# Mutating a nanobody against a bacteriophage protein

The target is a bacteriophage protein from Mycobacteriaceae, possibly a single domain of it, and the binder is a 115-residue nanobody. All structures and binding outcomes here are computed rather than measured.

Target sequence: MQTPTEFRVWYTHQVPGKAWEQSVPDPATGQAILDAIYSVALFQFENNMIPDYANAGGVTYLDEDGNWYEYDPEDWV

Starting nanobody: QLQLVESGGGLVQAGGSMRLSCAASRNISKDYVGWHRQAPGKQRELVAKIRRSSTYYADSVKGRFTISRDNTKNTVYLQMNSLKVEDTAVYYCAAFDPVELDDYWGQGTQVTVSS

Folding the sequences together gives this model.
């Protein structure tokens, strides 16, 4: 089991492509931010403000050895 | 570092078929991988993407194009059928590493569809 020392949330409106990222204190905060972004993106798509809905996002974490990993909530129950 | 090399482009008549390949310099099974295209004077657009078992296609290519991959060869393919003149573009292979949060792009391969 990895011991997280840092978390990041990331998002891109079109994947593969350049992603925005931000440090967060915990994965729940990262997921809340991501849920809000997804809600806005869906609203924009449904109202014809953006041409597609091909986005992606997630949370990554840094372990005590300095390696980044994808955060999967099922691994942390 | 990831390097992506496209191949398979060229000249084809409308109604024809062509298969593009994208060879990766490492295992890309965890990556989001896809194809973008850019026609002269237009913005680059996402054509198709694959991650694990999930695929996505732009409306303009649905039913005509198929993305697939062979993880043993670190290669992603774009099978293009029923080609139209408006499919003429430079096609780019792209990958996004969801761990390092980096995107990678190939050099592009020209596809020209003549009527």
């Amino acid at each position: 089991m990895q011991t997280p020392t840092e978390f990041r949330v990331w998002y891109t409106h079109q994947v593969p492509g350049k992603a925005w990222e931000q440090s967060v204190p915990d994965p729940a905060t990262g997921q809340a931010i991501l849920d809000a972004i997804y809600s806005v993106a869906l609203f924009q798509f449904e109202n014809n403000m953006i041409p597609d809905y091909a986005n992606a996002g997630g949370v990554t974490y840094l372990d005590e050895d300095g390696n980044w990993y994808e955060y999967d909530p099922e691994d942390w129950v | 570092q990831l390097q992506l090399v496209e191949s398979g482009g060229g000249l084809v008549q409308a109604g024809g078929s062509m298969r593009l390949s994208c060879a990766a310099s490492r295992n890309i099974s965890k990556d989001y991988v896809g194809w973008h295209r850019q026609a002269p004077g237009k913005q680059r657009e996402l054509v198709a993407k694959i991650r694990r078992s999930s695929t996505y296609y732009a409306d303009s290519v649905k039913g005509r194009f198929t993305i697939s991959r062979d993880n043993t060869k670190n290669t992603v393919y774009l099978q293009m059928n029923s080609l139209k003149v408006e499919d003429t573009a430079v096609y780019y292979c792209a990958a996004f590493d969801p761990v390092e949060l980096d995107d990678y792009w190939g050099q592009g391969t020209q596809v020209t569809v003549s009527s």

Numbering runs sequentially along each chain and follows no antibody scheme.

The target's site combines strand residues, including R8, W10, E21, W68 and E70, with two loops, Q14 to A19 and D52 to A54. The nanobody lays CDR3 across the strands and the first loop, CDR1 contributes Y32, CDR2 reaches toward the target's A54 and E70, and framework residues meet the first loop. Each trial modifies the best design so far, called the baseline.

## Trial 1: L101Y

In CDR3, L101 lies against the target's R8, W10 and E21. Tyrosine here leaves the predicted hold on the target far looser, so the baseline stands. The variant has no reliable pose, and I can only infer that a rigid, larger ring fits poorly where leucine nestles.

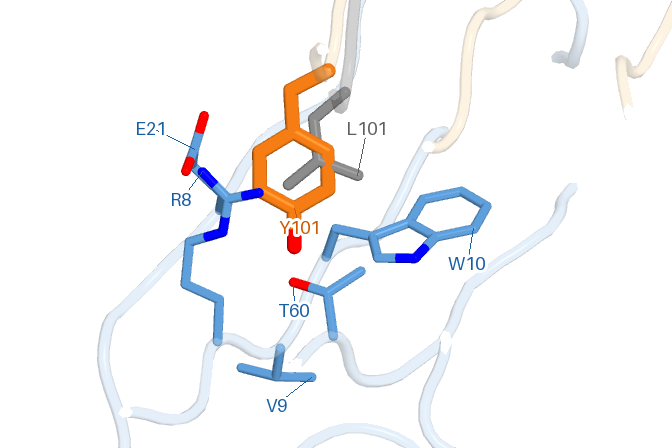
L101Y laid onto the earlier design's pose near target R8, W10 and E21, with the old side chain gray, the new one orange and target residues blue. Dashes in these pictures mark polar contacts in a single prediction; the description keeps to bonds found in a majority of the models.

## Trial 2: L101V+D103Q

The same leucine shortens to valine, while CDR3's D103, which touches target G17 and K18, becomes glutamine. Modelling suggests much poorer binding, and neither mutation is kept. No dependable complex emerges. Valine may fall short of the target's W10, and glutamine removes a negative charge near its K18, but the two effects cannot be separated.

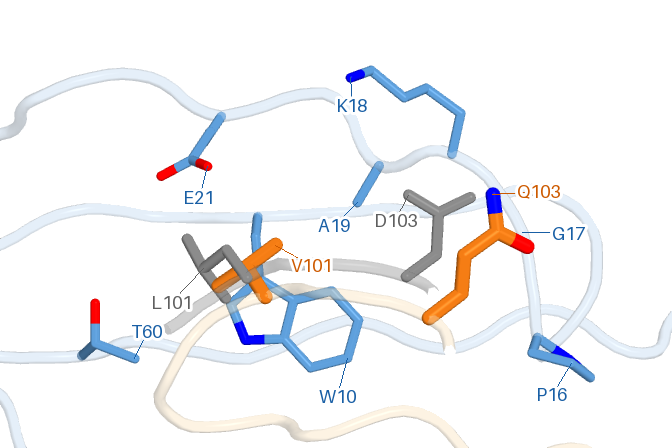
L101V+D103Q with target W10, G17, K18 and E21.

## Trial 3: V99M

V99 in CDR3 rests on target W68 and hydrogen bonds through its backbone to target R8. The nanobody carrying V99M is predicted to underperform the baseline, so valine stays.

Methionine keeps both interactions and reaches target Y69. However, the binder's P98 shifts from target E70 to W10, and its D103 loses target K18. The longer side chain seems to gain its extra contact by displacing the rest of CDR3.

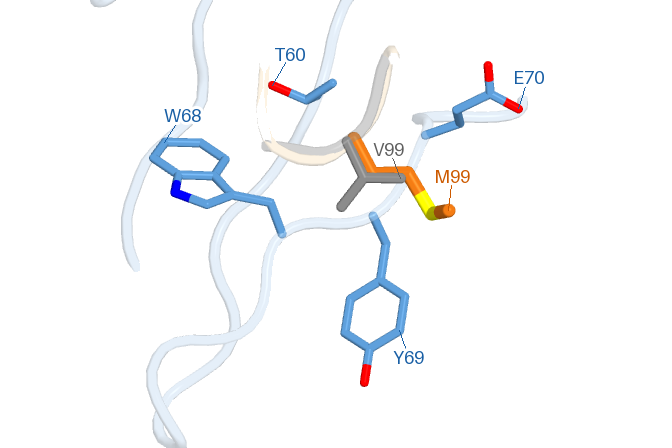
V99M beside target W68, Y69 and E70.

## Trial 4: D103E

D103E keeps the charge beside target G17 and K18 but adds a methylene. In the prediction, this renders the binder less sticky, and it is dropped.

Glutamate touches target P16 and G17 and no longer K18. Although a few contacts appear elsewhere, the binder's L101 loses target R8. Charge alone is apparently insufficient, and aspartate's shorter reach may suit this loop.

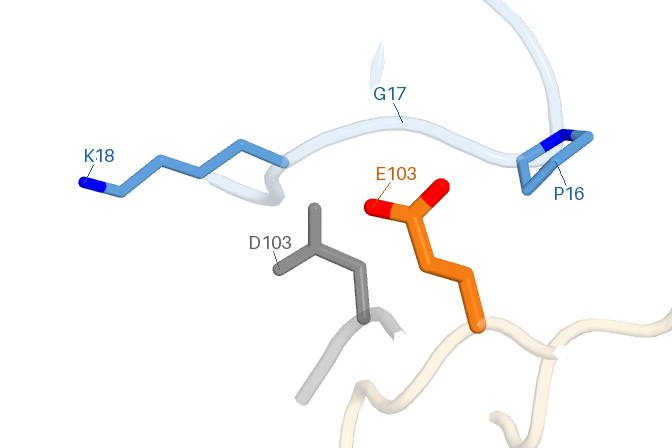
D103E against target P16, G17 and K18.

## Trial 5: P98Q

P98, in CDR3, leans on target E70. Glutamine here is expected to make a far looser binder, and proline is retained. The variant cannot be placed with confidence. Since proline restricts the backbone, its replacement may cost CDR3 the shape that presents its neighbours to the target.

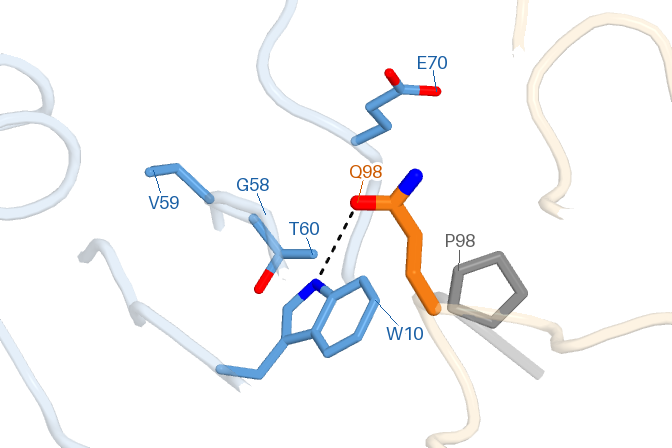
P98Q near target W10, T60 and E70.

## Trial 6: R52N

R52 in CDR2 forms a salt bridge with target E70. R52N leaves the computed hold about as it was, and the baseline is unchanged. Asparagine makes no persistent contact, so the bridge looks dispensable, perhaps because the binder's R51 also pairs with that glutamate.

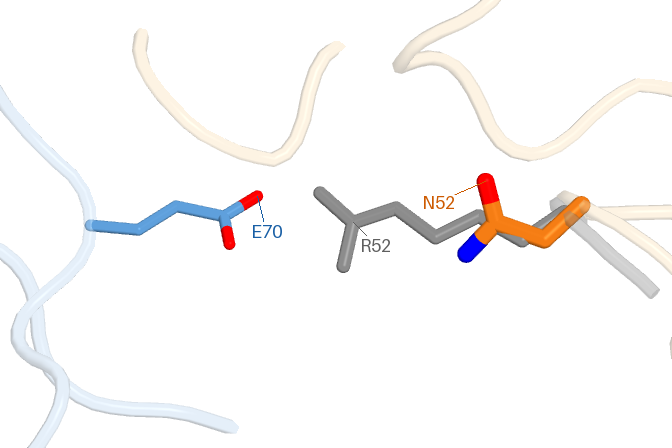
R52N and target E70.

## Trial 7: Y32F

Y32 in CDR1 sits against target W10, V15 and A56, and phenylalanine removes only its hydroxyl. The calculation suggests much poorer binding, so tyrosine stays.

The ring keeps the same partners, so its own contacts do not explain the drop. Elsewhere, contacts come and go: notably, the binder's V99 loses its backbone hydrogen bond to target R8, and its F96 leaves target A19. The hydroxyl may help seat the binder indirectly.

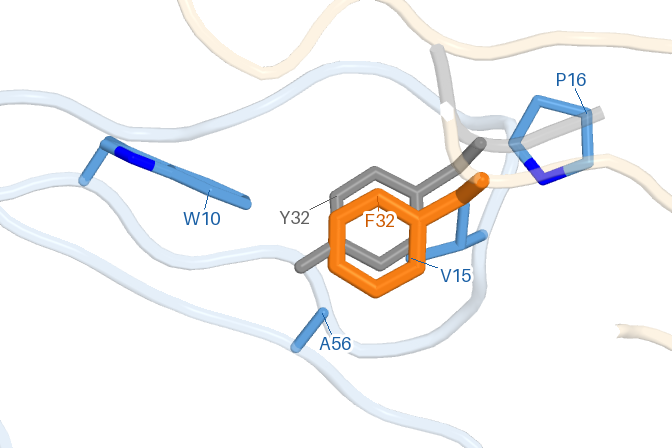
Y32F among target W10, V15, P16 and A56.

## Trial 8: K49T+F96L

K49 in CDR2 touches target V15 and A54 and hydrogen bonds to the A54 backbone, while F96 in CDR3 covers target W10, V15, P16 and A19. With K49T+F96L, the nanobody outperforms the baseline in predicted binding, and both mutations are carried forward.

T49 gives up target A54, hydrogen bonds to the backbone of V15, and nestles against V15 and P16. L96 keeps the phenylalanine's partners except V15. A short, less flexible polar side chain plausibly anchors this target loop well, though this trial alone cannot credit either mutation.

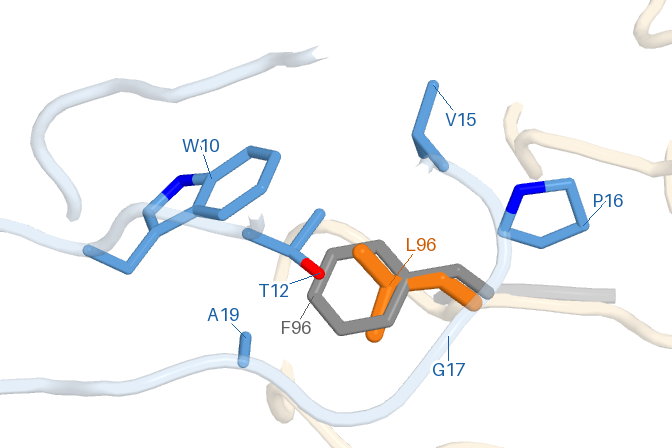
F96L with target W10, V15, P16 and A19.

## Trial 9: R52G+A94T

In this baseline R52 has no lasting target contact, and A94, at the base of CDR3, touches target P16. R52G+A94T is predicted to give a far looser binder and is discarded.

G52 remains out of contact and T94 still meets P16. Despite some gains elsewhere, the binder's H36 and T49 lose their hydrogen bonds to the target backbone at P16 and V15. I suspect the bulkier threonine nudges that loop away, although glycine could also loosen CDR2.

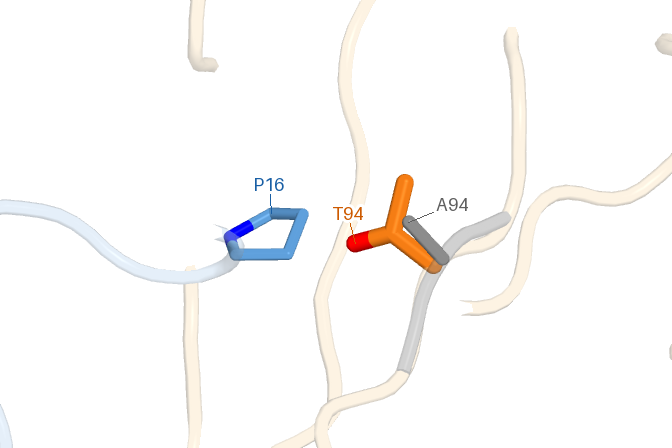
A94T beside target P16, with the old binder laid onto the new pose.

## Trial 10: V99K+L101T

V99 now contacts target W68 and E70 and retains its backbone bond to R8, while L101 lies on target R8, W10 and E21. V99K+L101T leaves the modelled hold far looser, and the baseline stands. There is no trustworthy pose to inspect. Both mutations put polar groups where hydrocarbon covered a target tryptophan, which probably makes burial less favorable.

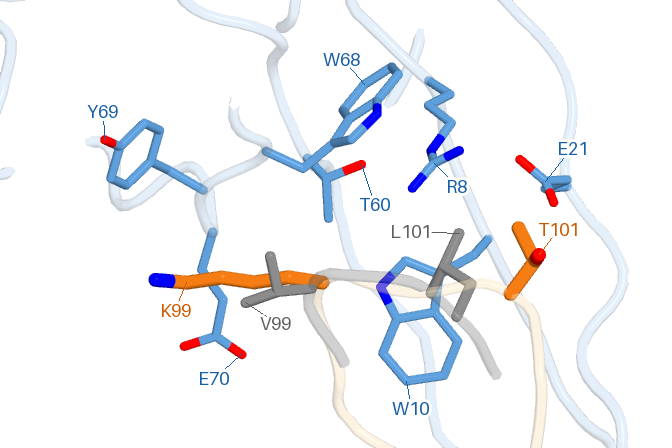
V99K+L101T laid onto the earlier design's pose, near target R8, W10, E21 and W68.

## Trial 11: Y32W+Y56V

The binder's Y32, against target W10, V15 and A56, grows to tryptophan, and its CDR2 residue Y56, against target A54, shrinks to valine. Modelling points to much poorer binding, so both tyrosines remain. Each new residue keeps its predecessor's partners, leaving the loss unexplained by contacts and attributable to either mutation or both.

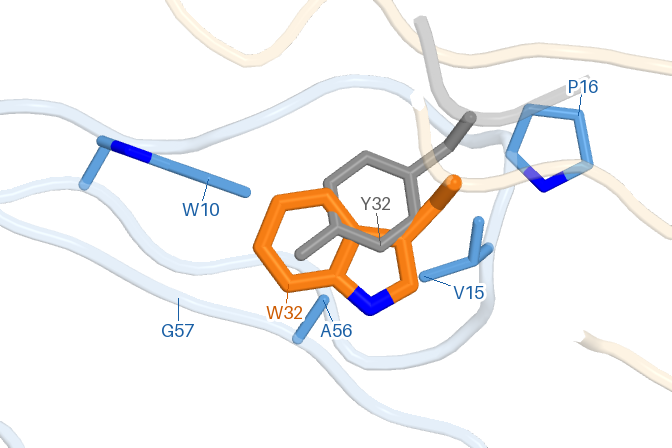
Y32W among target W10, V15 and A56.

## Trial 12: L96F

L96 touches target W10, P16 and A19, and this mutation restores the starting phenylalanine while retaining T49. The resulting nanobody is predicted to outperform the baseline and takes its place.

F96 regains target V15, and its broad ring probably fills the space between tryptophan and loop more completely. This also untangles trial 8: leucine was a handicap alongside T49, and the gain came from K49T.

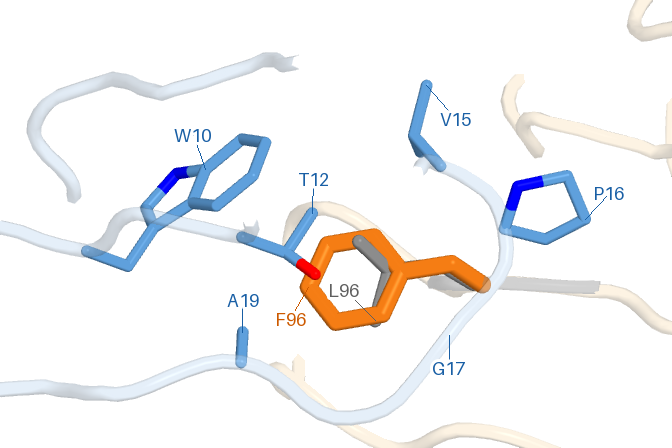
L96F with target W10, V15, P16 and A19.

## Trial 13: P98A

P98, still resting on target E70, becomes alanine. The prediction is a far looser binder, and the mutation is dropped. A98 touches target W10 instead of E70. With both glutamine and a small nonpolar residue faring badly, proline's ring and backbone constraint look like the important features.

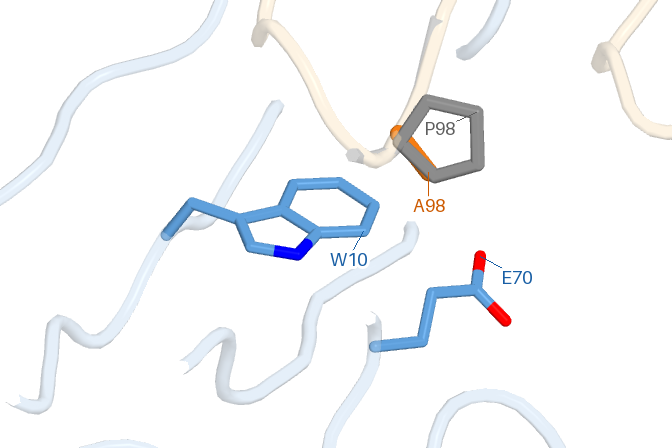
P98A with target W10 and E70.

## Trial 14: Y32A+V99I

Y32A removes the ring that meets target W10, V15 and A56, while V99I enlarges the residue that touches target W68 and bonds to R8. Together they leave the predicted hold far looser, and neither is kept.

A32 reaches only V15. I99 keeps its interactions and adds target Y69 and E70, but the binder's H36 and T49 lose their hydrogen bonds to the target loop. Its R51 newly meets target W10 and G57, suggesting rearrangement around the missing ring, though isoleucine may contribute.

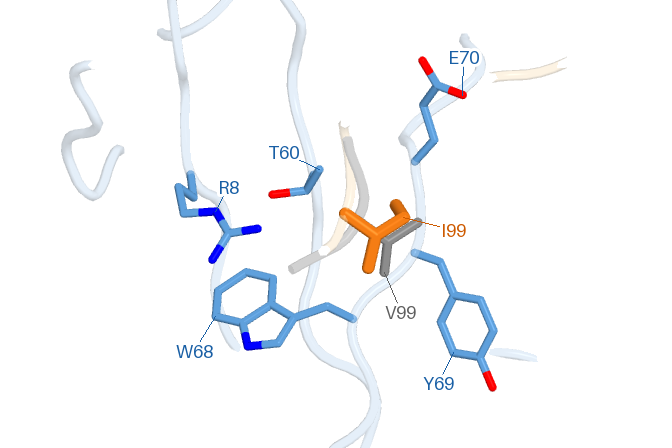
V99I near target R8, W68, Y69 and E70.

## Trial 15: L101W

Tryptophan replaces the leucine lying on target R8, W10 and E21. The calculation suggests much poorer binding, so leucine stays. As with tyrosine, no convincing pose is found, strengthening the inference that this spot cannot accommodate a large aromatic side chain.

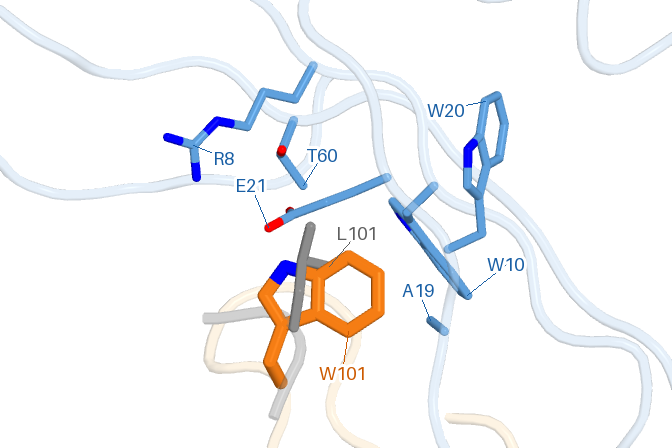
L101W with target R8, W10, A19 and E21.

## Trial 16: V99M+L101M

Methionines replace V99, on target W68 and bonded to R8, and L101, on target R8, W10 and E21. This nanobody underperforms the baseline in computed binding and is set aside.

Both keep their contacts, with M99 adding target Y69 and M101 adding target A19. The binder's P98 again slips from target E70 to W10, as in trial 3, so V99M could account for the loss. Flexible methionine may be a milder substitute at 101 than the others, but it is not tested alone.

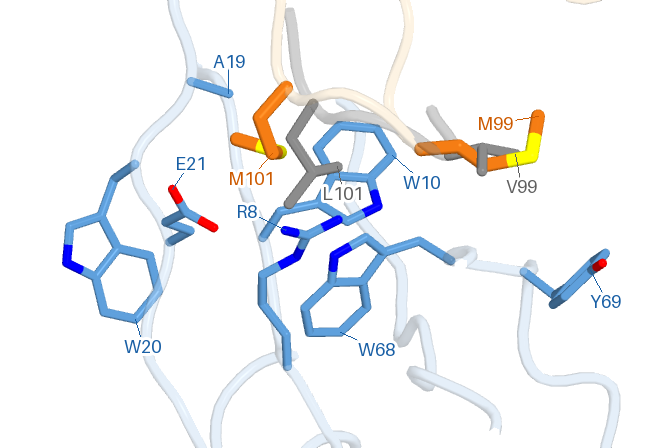
V99M+L101M with target R8, W10, E21, W68 and Y69.

## Trial 17: D103Y

D103, beside target G17 and K18, becomes tyrosine. This renders the binder far less sticky in the prediction, and aspartate is retained. No reliable pose is available, but a bulky neutral ring would plausibly crowd the loop while forfeiting the attraction to K18.

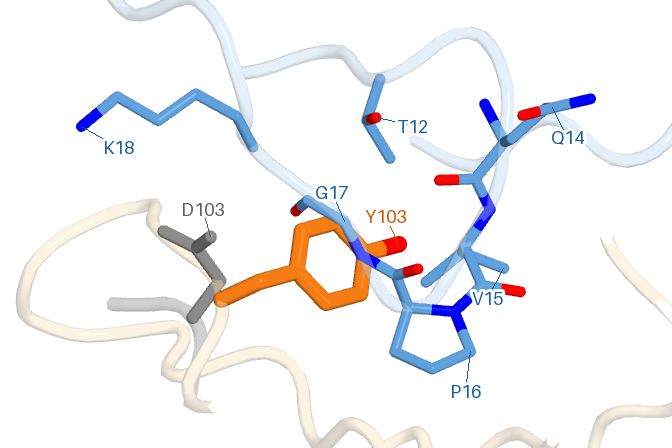
D103Y laid onto the earlier design's pose, beside target P16, G17 and K18.

## The best design and what the target favors

The best design differs from the start by K49T alone and is predicted to bind far better, with a confidently modelled interface.

Final nanobody: QLQLVESGGGLVQAGGSMRLSCAASRNISKDYVGWHRQAPGKQRELVATIRRSSTYYADSVKGRFTISRDNTKNTVYLQMNSLKVEDTAVYYCAAFDPVELDDYWGQGTQVTVSS

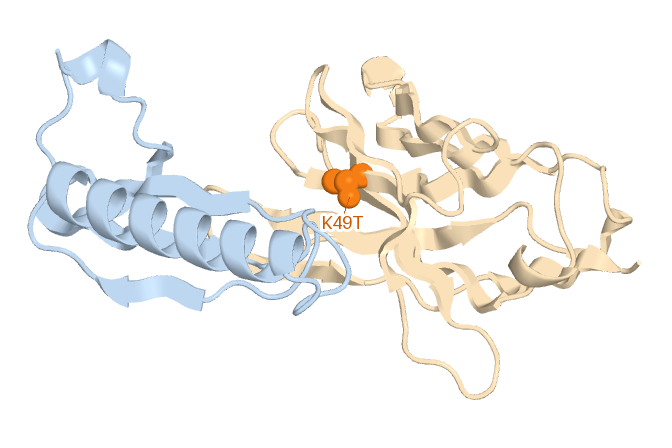
The whole final complex, with the target pale blue, the binder pale orange and the K49T side chain as orange spheres.

The predictions favor a close grip on the target's V15 and P16. On the binder, that means threonine rather than lysine at 49 and histidine at 36, both hydrogen bonding to the loop's backbone, with a small alanine at 94 probably leaving room. Tyrosine at 32, hydroxyl included, and phenylalanine at 96 span the surface from this loop to target W10.

Along CDR3, they favor proline at 98, compact valine at 99, leucine at 101 and a short aspartate at 103. In CDR2, R51 supplies the salt bridge to target E70, and a second from R52 appears unnecessary.

The changes to avoid are large aromatics at 101 or 103, replacing the proline, lengthening 99 or 103, and making 99 and 101 polar together. Extra contacts are a poor guide here, since several variants gain them yet fare worse in predicted binding, often as CDR3 shifts or backbone hydrogen bonds disappear.